A nanobody against chloroplast ribosomal protein L9

The starting design was a 121-residue nanobody set against a helical face and neighboring loops of chloroplastic 50S ribosomal protein L9 from Pentapetalae. All structures and outcomes described here came from computation, and none was measured in an experiment. Residues are numbered sequentially along each chain, without an antibody numbering scheme.

Target sequence: MHSSFRHMLSMFTFLQVKEEAQQLALIFETVGAFKVKRKGGKGKQIFGSVTAQDLVDIIKAQLQREVDKRVVDLPEIRETGEYIAELKLHPEVTARVKLNVSAN

Starting nanobody: EVQLVESGGGLVQPGGSLRLSCAASGRTDSIVLMGWFRQAPGKGRELVASINTMILRTYYPDSVEGRFTISRDNAKRMVYLQMNSLRAEDTAVYYCAARSVDERGSEPVYWGQGTQVTVSS

Modelled complex:
């Protein structure tokens, strides 16, 4: 009787959310850079930018993983190059995610 | 400290749908898990949905799988419970809950006041 109640409460109170975040961070940091292409302009310039939502969409498309875009800390991207995004997957777990931005 | 306020409860016919909302305020950036519980008269609370608020992974018990969907609105600090194909046995007070991580690594749970859902002809 009490076992079923404790199992349901355990799914909420004892689920290892930090460990889940750590495992996901390892995946993001080991898969290499995510590649992003934009229409090129003059020199290294690109049309538009690369946003937190773009990164969330790329992660979902390539790894079938979802993250809230509010966890993404991304520099302003207006040019081709290599960038680092930080994803706060848990208050105690931050993943560093590489982006390669190139022109078509 | 986290404050939770539920809304969207009401009376609905069997087979109908209802969407519950939970607004979170206070120290919401420390929330790692949100969920919905329900409690019918004379029964204990039971978990019906949960979501990791950062990774967005969800969980449902068999009793509601395929009928209930938990989701989050990134812009409004809201969590929703979409309830479809409602049955009389879904009649209960529904509570929003949030699991936080404090500065010591403790993981307190906060509860809303509850919203009544009644499924009846």
């Amino acid at each position: 009787m009490h076992s079923s109640f404790r199992h349901m409460l355990s799914m909420f109170t004892f689920l290892q959310v930090k460990e889940e975040a750590q495992q996901l961070a390892l995946i993001f940091e080991t898969v290499g850079a995510f590649k992003v292409k934009r229409k090129g302009g003059k020199g290294k310039q690109i049309f538009g930018s690369v946003t937190a939502q773009d990164l969330v969409d790329i992660i979902k498309a390539q790894l079938q993983r979802e993250v809230d875009k509010r966890v993404v800390d991304l520099p302003e991207i207006r040019e081709t190059g290599e960038y680092i995004a930080e994803l706060k997957l848990h208050p105690e777990v931050t993943a560093r995610v590489k982006l390669n931005v190139s022109a078509n | 400290e986290v404050q939770l306020v539920e809304s969207g409860g009401g009376l609905v016919q069997p087979g109908g749908s209802l969407r519950l909302s939970c607004a979170a305020s206070g120290r919401t950036d420390s929330i790692v898990l949100m969920g919905w519980f329900r409690q019918a008269p004379g029964k204990g609370r039971e978990l019906v949905a949960s979501i990791n608020t950062m990774i967005l992974r969800t969980y449902y018990p068999d009793s509601v799988e395929g009928r209930f969907t938990i989701s989050r609105d990134n812009a409004k600090r809201m969590v929703y419970l979409q309830m479809n194909s409602l049955r009389a046995e879904d009649t209960a007070v529904y509570y929003c809950a949030a699991r936080s991580v404090d500065e010591r690594g403790s993981e307190p749970v906060y509860w809303g006041q509850g919203t009544q859902v009644t499924v009846s002809s």

The nanobody gathered L33, F37, L47, S50, A97, R99 and V109 around the target's F12. Its CDR2 loop covered a second area, with M54 against target V71 and L89 to P91, I55 against E20, A21 and L24, and L56 along E66 to D68. Each step changed the parent sequence, meaning the best design up to that point.

The first step, R57G in CDR2, was strongly disfavored by the calculation. The arginine had lain against the target's E20 and formed a salt bridge with it, and the variant had no dependable binding pose. Glycine offers the carboxylate no side-chain partner and makes a backbone more flexible, either of which may have mattered.

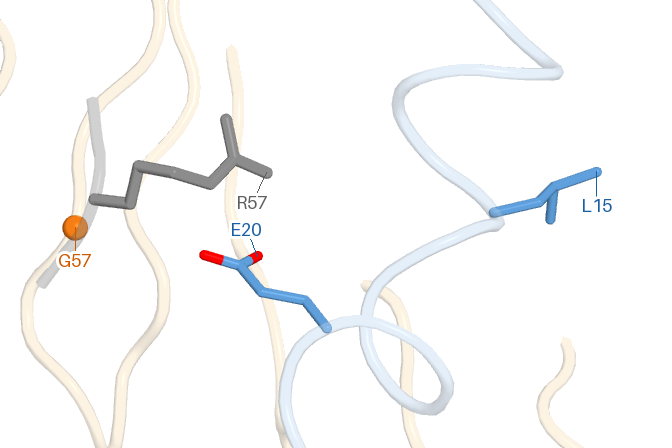
R57G beside target L15 and E20, with the old side chain in gray, the new one in orange and the target's residues in blue. In every panel, a dashed line is a polar contact in that particular model; the discussion ignores those that don't recur across predictions.

The calculation strongly disfavored M54Y in the same loop. Methionine had fitted against target V71, L89, H90 and P91 while its backbone hydrogen-bonded to that of D68. With tyrosine the complex could not be modelled reliably, suggesting that this site accommodates a flexible chain more readily than a broad ring.

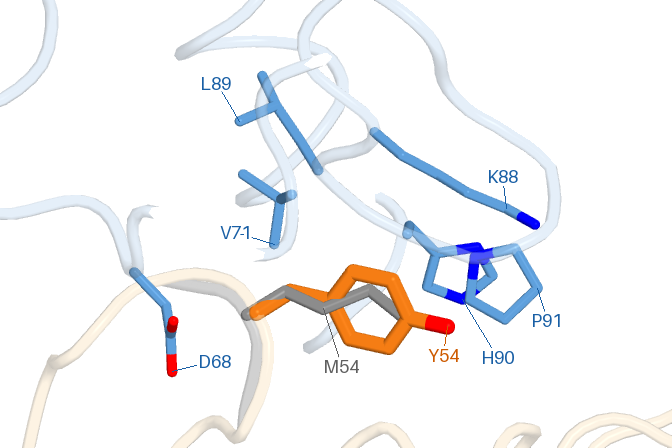
M54Y among target D68, V71, K88, L89, H90 and P91.

G105I, in CDR3, was heavily disfavored. The glycine had only grazed the target's E92, so contacts do not explain why the pose became uncertain. The loop may have needed a backbone conformation that is easy for glycine and difficult for a branched residue.

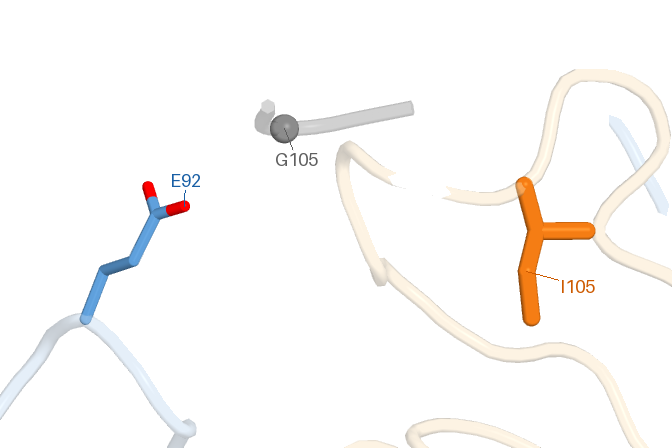
G105I near target E92, with the variant laid onto the earlier design's pose.

The next step combined L33I, R57Y and V109F, and the calculation disfavored it by a wide margin. L33 in CDR1 and V109 in CDR3 had both touched the target's F12, L33 also reaching L15, while R57 had paired with E20. Reshaping the hydrophobic cluster and removing the salt bridge left no convincing pose, but the changes could not be judged separately.

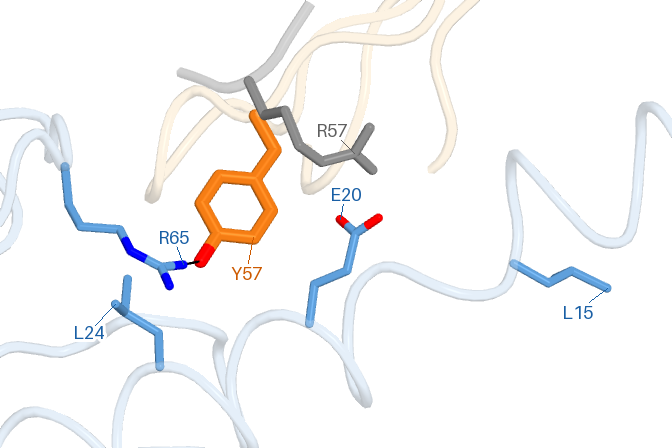
R57Y with target L15, E20, L24 and R65.

V32F, G35S and R99E together were disfavored. In CDR1, V32 had rested on target V17, H90 and P91, and G35 had just brushed F12. R99 in CDR3 had hydrogen-bonded to the target backbone at F12, T13 and L15, and glutamate cannot donate such bonds. That loss or crowding by the larger CDR1 residues could explain why no trustworthy pose emerged.

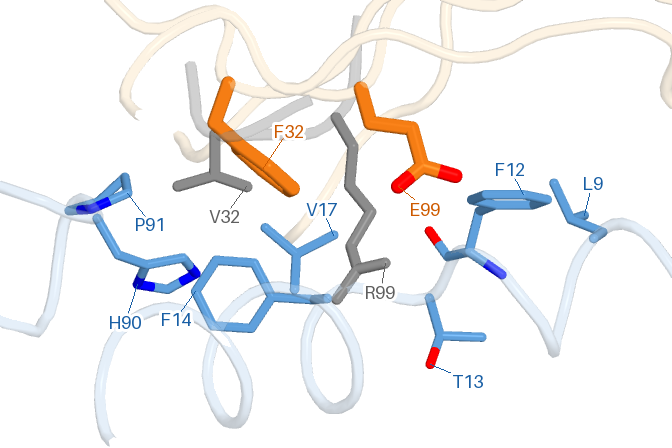
R99E and V32F with target L9, F12, T13, F14, V17, H90 and P91.

The pair L33A and R57S was favored by the calculation and became the parent sequence. The pose shifted, so that the nanobody's A33, F37 and S50 met target F14 in place of F12, and its Y59 reached S10. Serine replaced the salt bridge to E20 with a hydrogen bond, showing that a positive charge at position 57 was dispensable in this setting. The smaller alanine may have made room for F14, although neither change was tested alone.

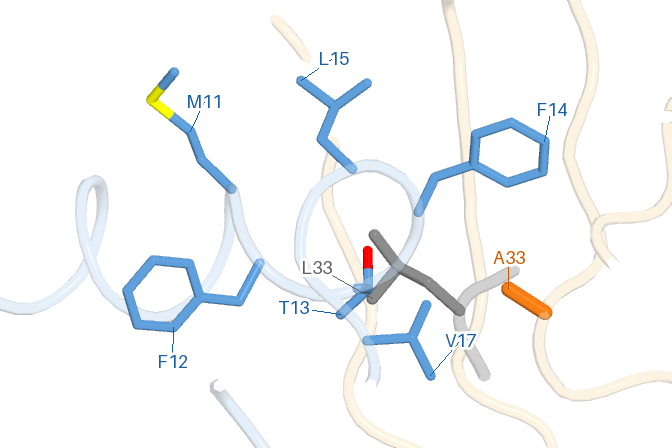
L33A with target M11, F12, T13, F14, L15 and V17.

On this new parent sequence, the calculation disfavored M54K. Lysine kept the backbone bond to target D68 and the packing against V71 and L89, but lost H90 and P91. Elsewhere, the nanobody's E107 came near the like-charged E92 of the target. Reduced nonpolar contact and this repulsion were both plausible costs.

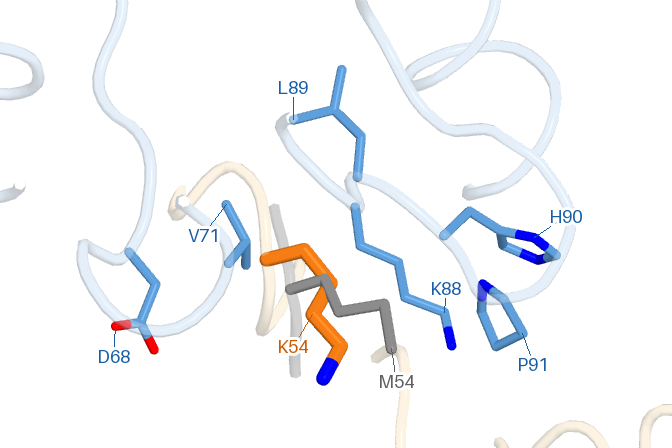
M54K among target D68, V71, K88, L89, H90 and P91.

A step combining N52Y, M54D and Y59I, all in CDR2, was strongly disfavored. N52 had touched target T13 and hydrogen-bonded to E20, Y59 had lain against S10 and M11, and M54 had covered the patch around V71 and L89. The variant could not be placed with confidence. A short, negative aspartate seems ill suited to that largely nonpolar patch, but any of the changes could have contributed.

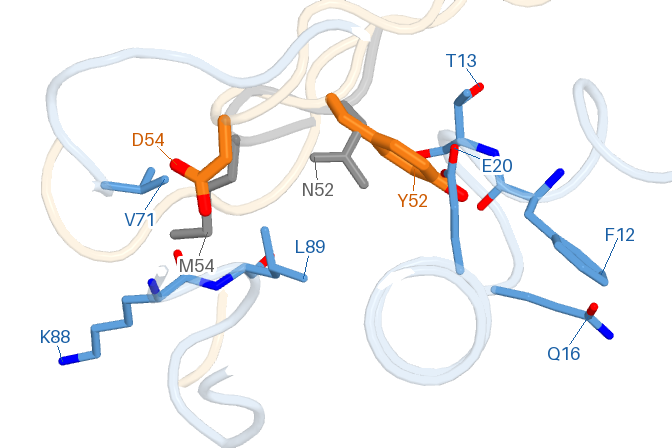
N52Y and M54D with target F12, T13, Q16, E20, V71, K88 and L89, the variant laid onto the earlier design's pose.

S57G with V101A was sharply disfavored by the calculation. These changes removed the hydroxyl that had bonded to target E20 and shortened the CDR3 side chain that had rested on P91. As with the earlier glycine at position 57, no reliable pose remained, so the alanine's own effect was unknown.

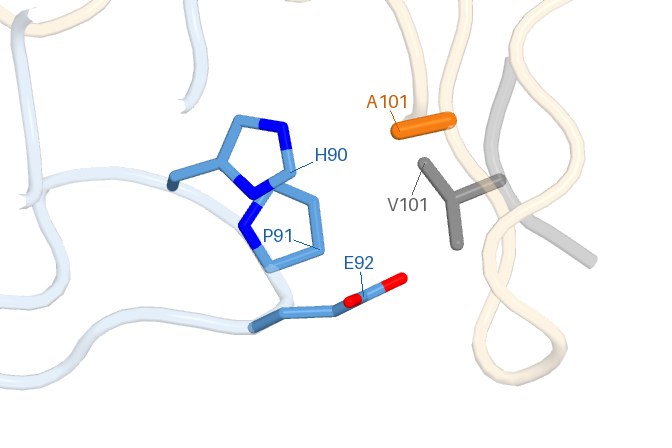
V101A near target H90, P91 and E92.

L56K was disfavored. Lysine still lay against the target's E66 and D68 but formed no salt bridge with either, and it lost leucine's contact with V67. The framework's R72 also lost a salt bridge to D68, although N74 gained a hydrogen bond there. Placing a positive charge near this acidic loop was apparently not enough.

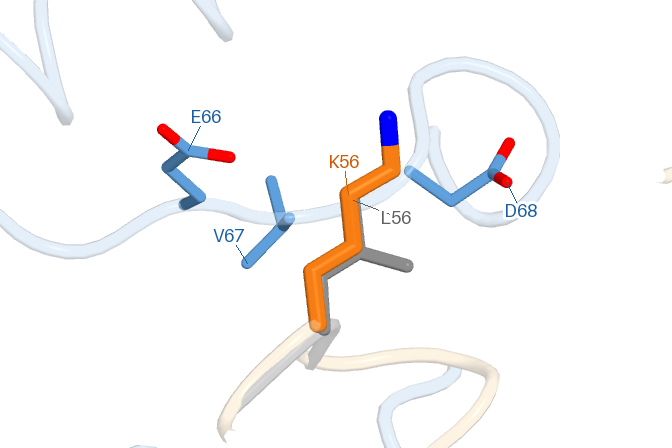
L56K beside target E66, V67 and D68.

The calculation favored S30Y, M54K and R99F together, and all were carried forward. Position 30 in CDR1 made no lasting contact before or after, and K54 again held target D68, V71 and L89 while giving up H90 and P91. R99 had packed against F14 and bonded to its backbone, whereas F99 spread across S10, T13 and F14. The pose shifted again, with F14 leaving the nanobody's A33, F37 and S50 and meeting V32. Since M54K alone had been disfavored, the new aromatic packing was the likeliest source of the gain, though it was not isolated.

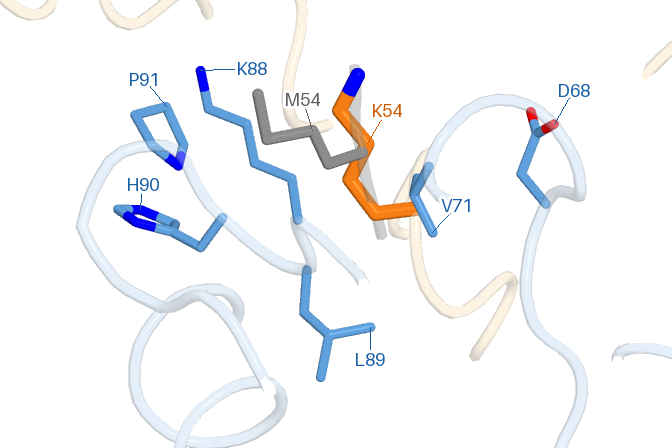
M54K with target D68, V71, K88, L89, H90 and P91.

The CDR2 combination I55R, S57G and Y59D was heavily disfavored. I55 had lain on the target helix at E20, A21 and L24, S57 had bonded to E20, and Y59 now rested on F12. Putting charges into two packing positions may have helped to unsettle the pose, which was no longer well defined, but glycine at position 57 could have been sufficient.

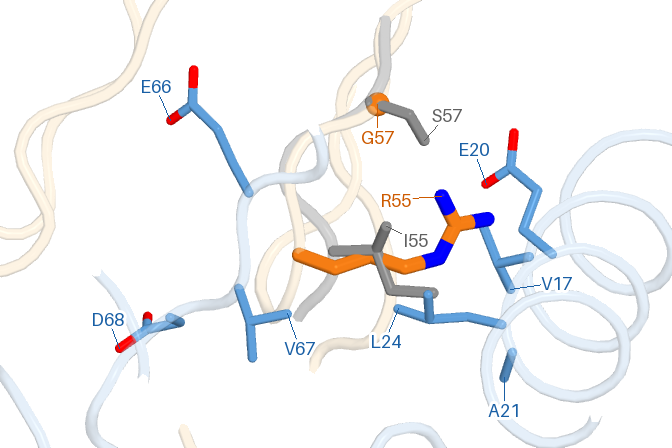
I55R and S57G with target V17, E20, A21, L24, E66, V67 and D68, the variant laid onto the earlier design's pose.

L56H, made alone, was favored by the calculation and entered the parent sequence. Histidine preserved leucine's packing against target E66 and D68 and added hydrogen bonds to both. Its compact ring probably presented polar groups in a geometry that lysine had not achieved on the earlier parent sequence.

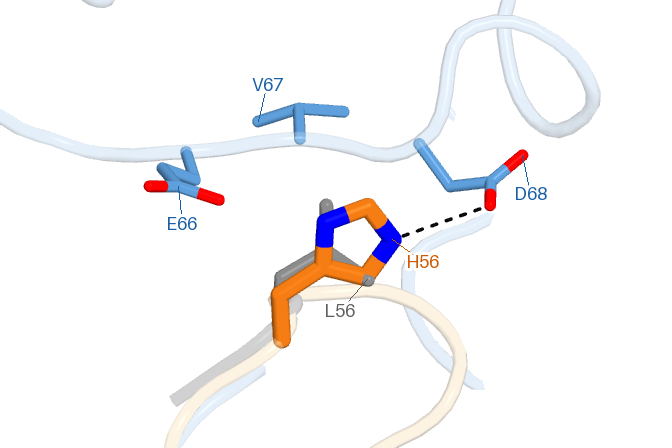
L56H beside target E66, V67 and D68.

The calculation strongly disfavored Y59L with E107Q. Y59 had packed against the target's F12, and E107 in CDR3 against F14. Leucine gave up an aromatic ring, while glutamine kept the size of glutamate but removed its charge. No credible pose was found, and the former contacts do not reveal which loss mattered more.

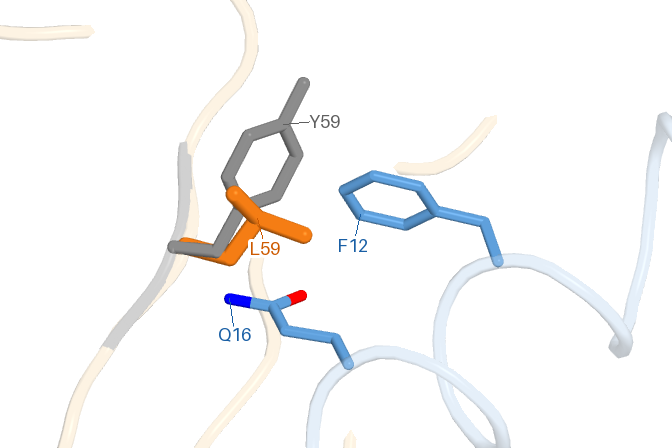
Y59L with target F12 and Q16, the variant laid onto the earlier design's pose.

F99Y was also disfavored by a large margin. The pose moved, and the ring kept target F14 but lost S10 and T13. The nanobody's V32 also parted from F14, and its H56 from E66. The added hydroxyl may not have fitted where the phenylalanine ring had lain, disturbing contacts as far away as CDR2.

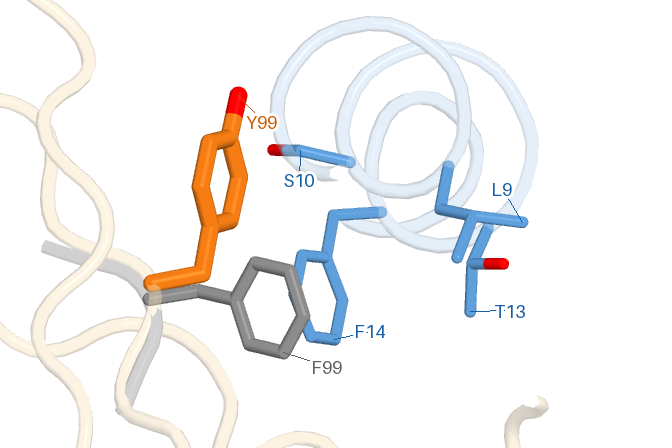
F99Y with target L9, S10, T13 and F14.

The neighboring CDR3 change S100D was strongly disfavored. Serine had made only glancing contact with target F14, which does little to explain why the variant lacked a reliable pose. A carboxylate may have been costly beside that nonpolar ring, or it may have altered the loop.

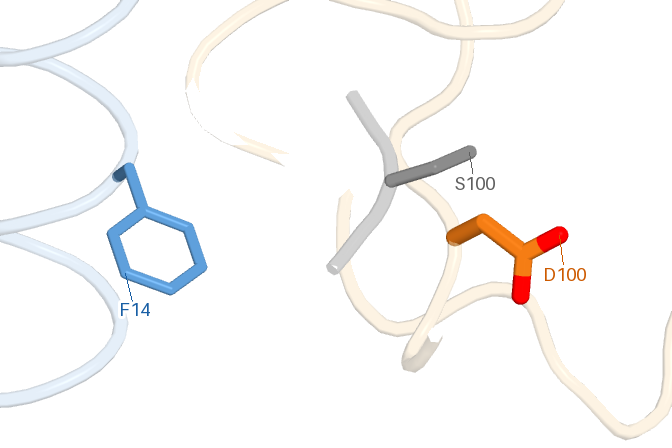
S100D near target F14.

N52D, K54F and H56L together were heavily disfavored by the calculation, and the pose became uncertain. N52 had touched target V17 and bonded to E20, which aspartate would be expected to repel. Phenylalanine put a ring where K54 had met V71 and L89, recalling M54Y, and leucine could not make histidine's side-chain bonds to E66 and D68. Each was a plausible liability.

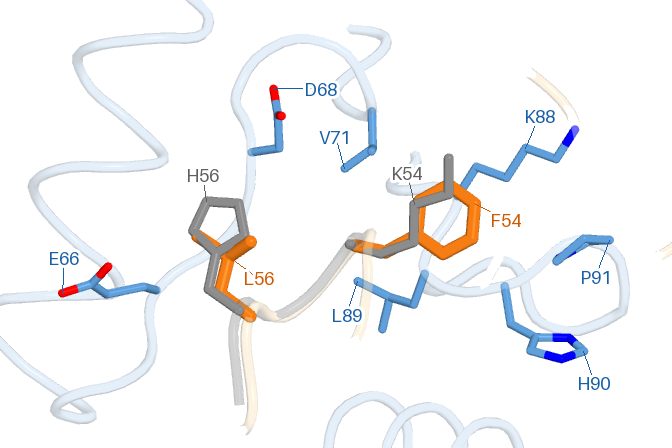
K54F and H56L with target E66, D68, V71, K88, L89, H90 and P91.

The best design overall carried S30Y, L33A, M54K, L56H, R57S and R99F. The calculation strongly favored it over the starting design, and its interface was predicted with confidence.

Final nanobody: EVQLVESGGGLVQPGGSLRLSCAASGRTDYIVAMGWFRQAPGKGRELVASINTKIHSTYYPDSVEGRFTISRDNAKRMVYLQMNSLRAEDTAVYYCAAFSVDERGSEPVYWGQGTQVTVSS

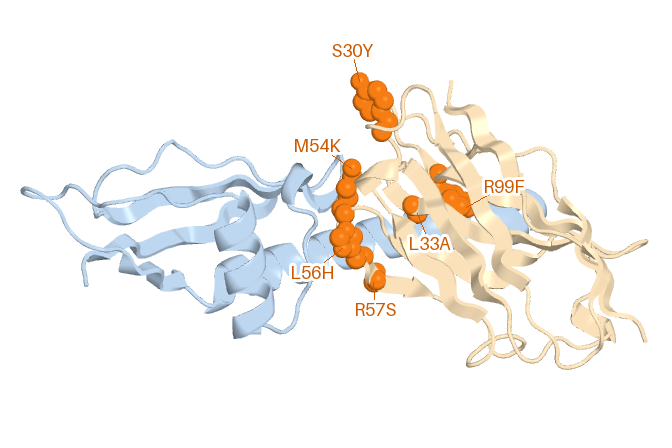
The whole final complex, with the target in pale blue, the nanobody in pale orange and the side chains that differ from the start as orange spheres.

For this target, the predictions favor nonpolar cover for the exposed helical residues and well-placed hydrogen bonds to the acidic ones. In the best model, the nanobody's V32, F99, V101, E107 and V109 surrounded target F14, while L47 and Y59 met F12, F37 met L9, and I55 lay on A21 and L24. Neutral polar side chains served the acidic sites, with N52 and S57 bonding to E20 and H56 to E66 and D68. Position 54 appears to need a long, flexible side chain against V71 and L89, with its backbone bonded to D68, though lysine was not itself shown to improve on methionine.

The predictions argue against tyrosine at nanobody positions 54 and 99, lysine at 56, glycine at 57, aspartate at 100 and isoleucine in place of G105. They also support keeping N52, I55 and Y59, but less firmly, because those residues were only ever changed alongside others.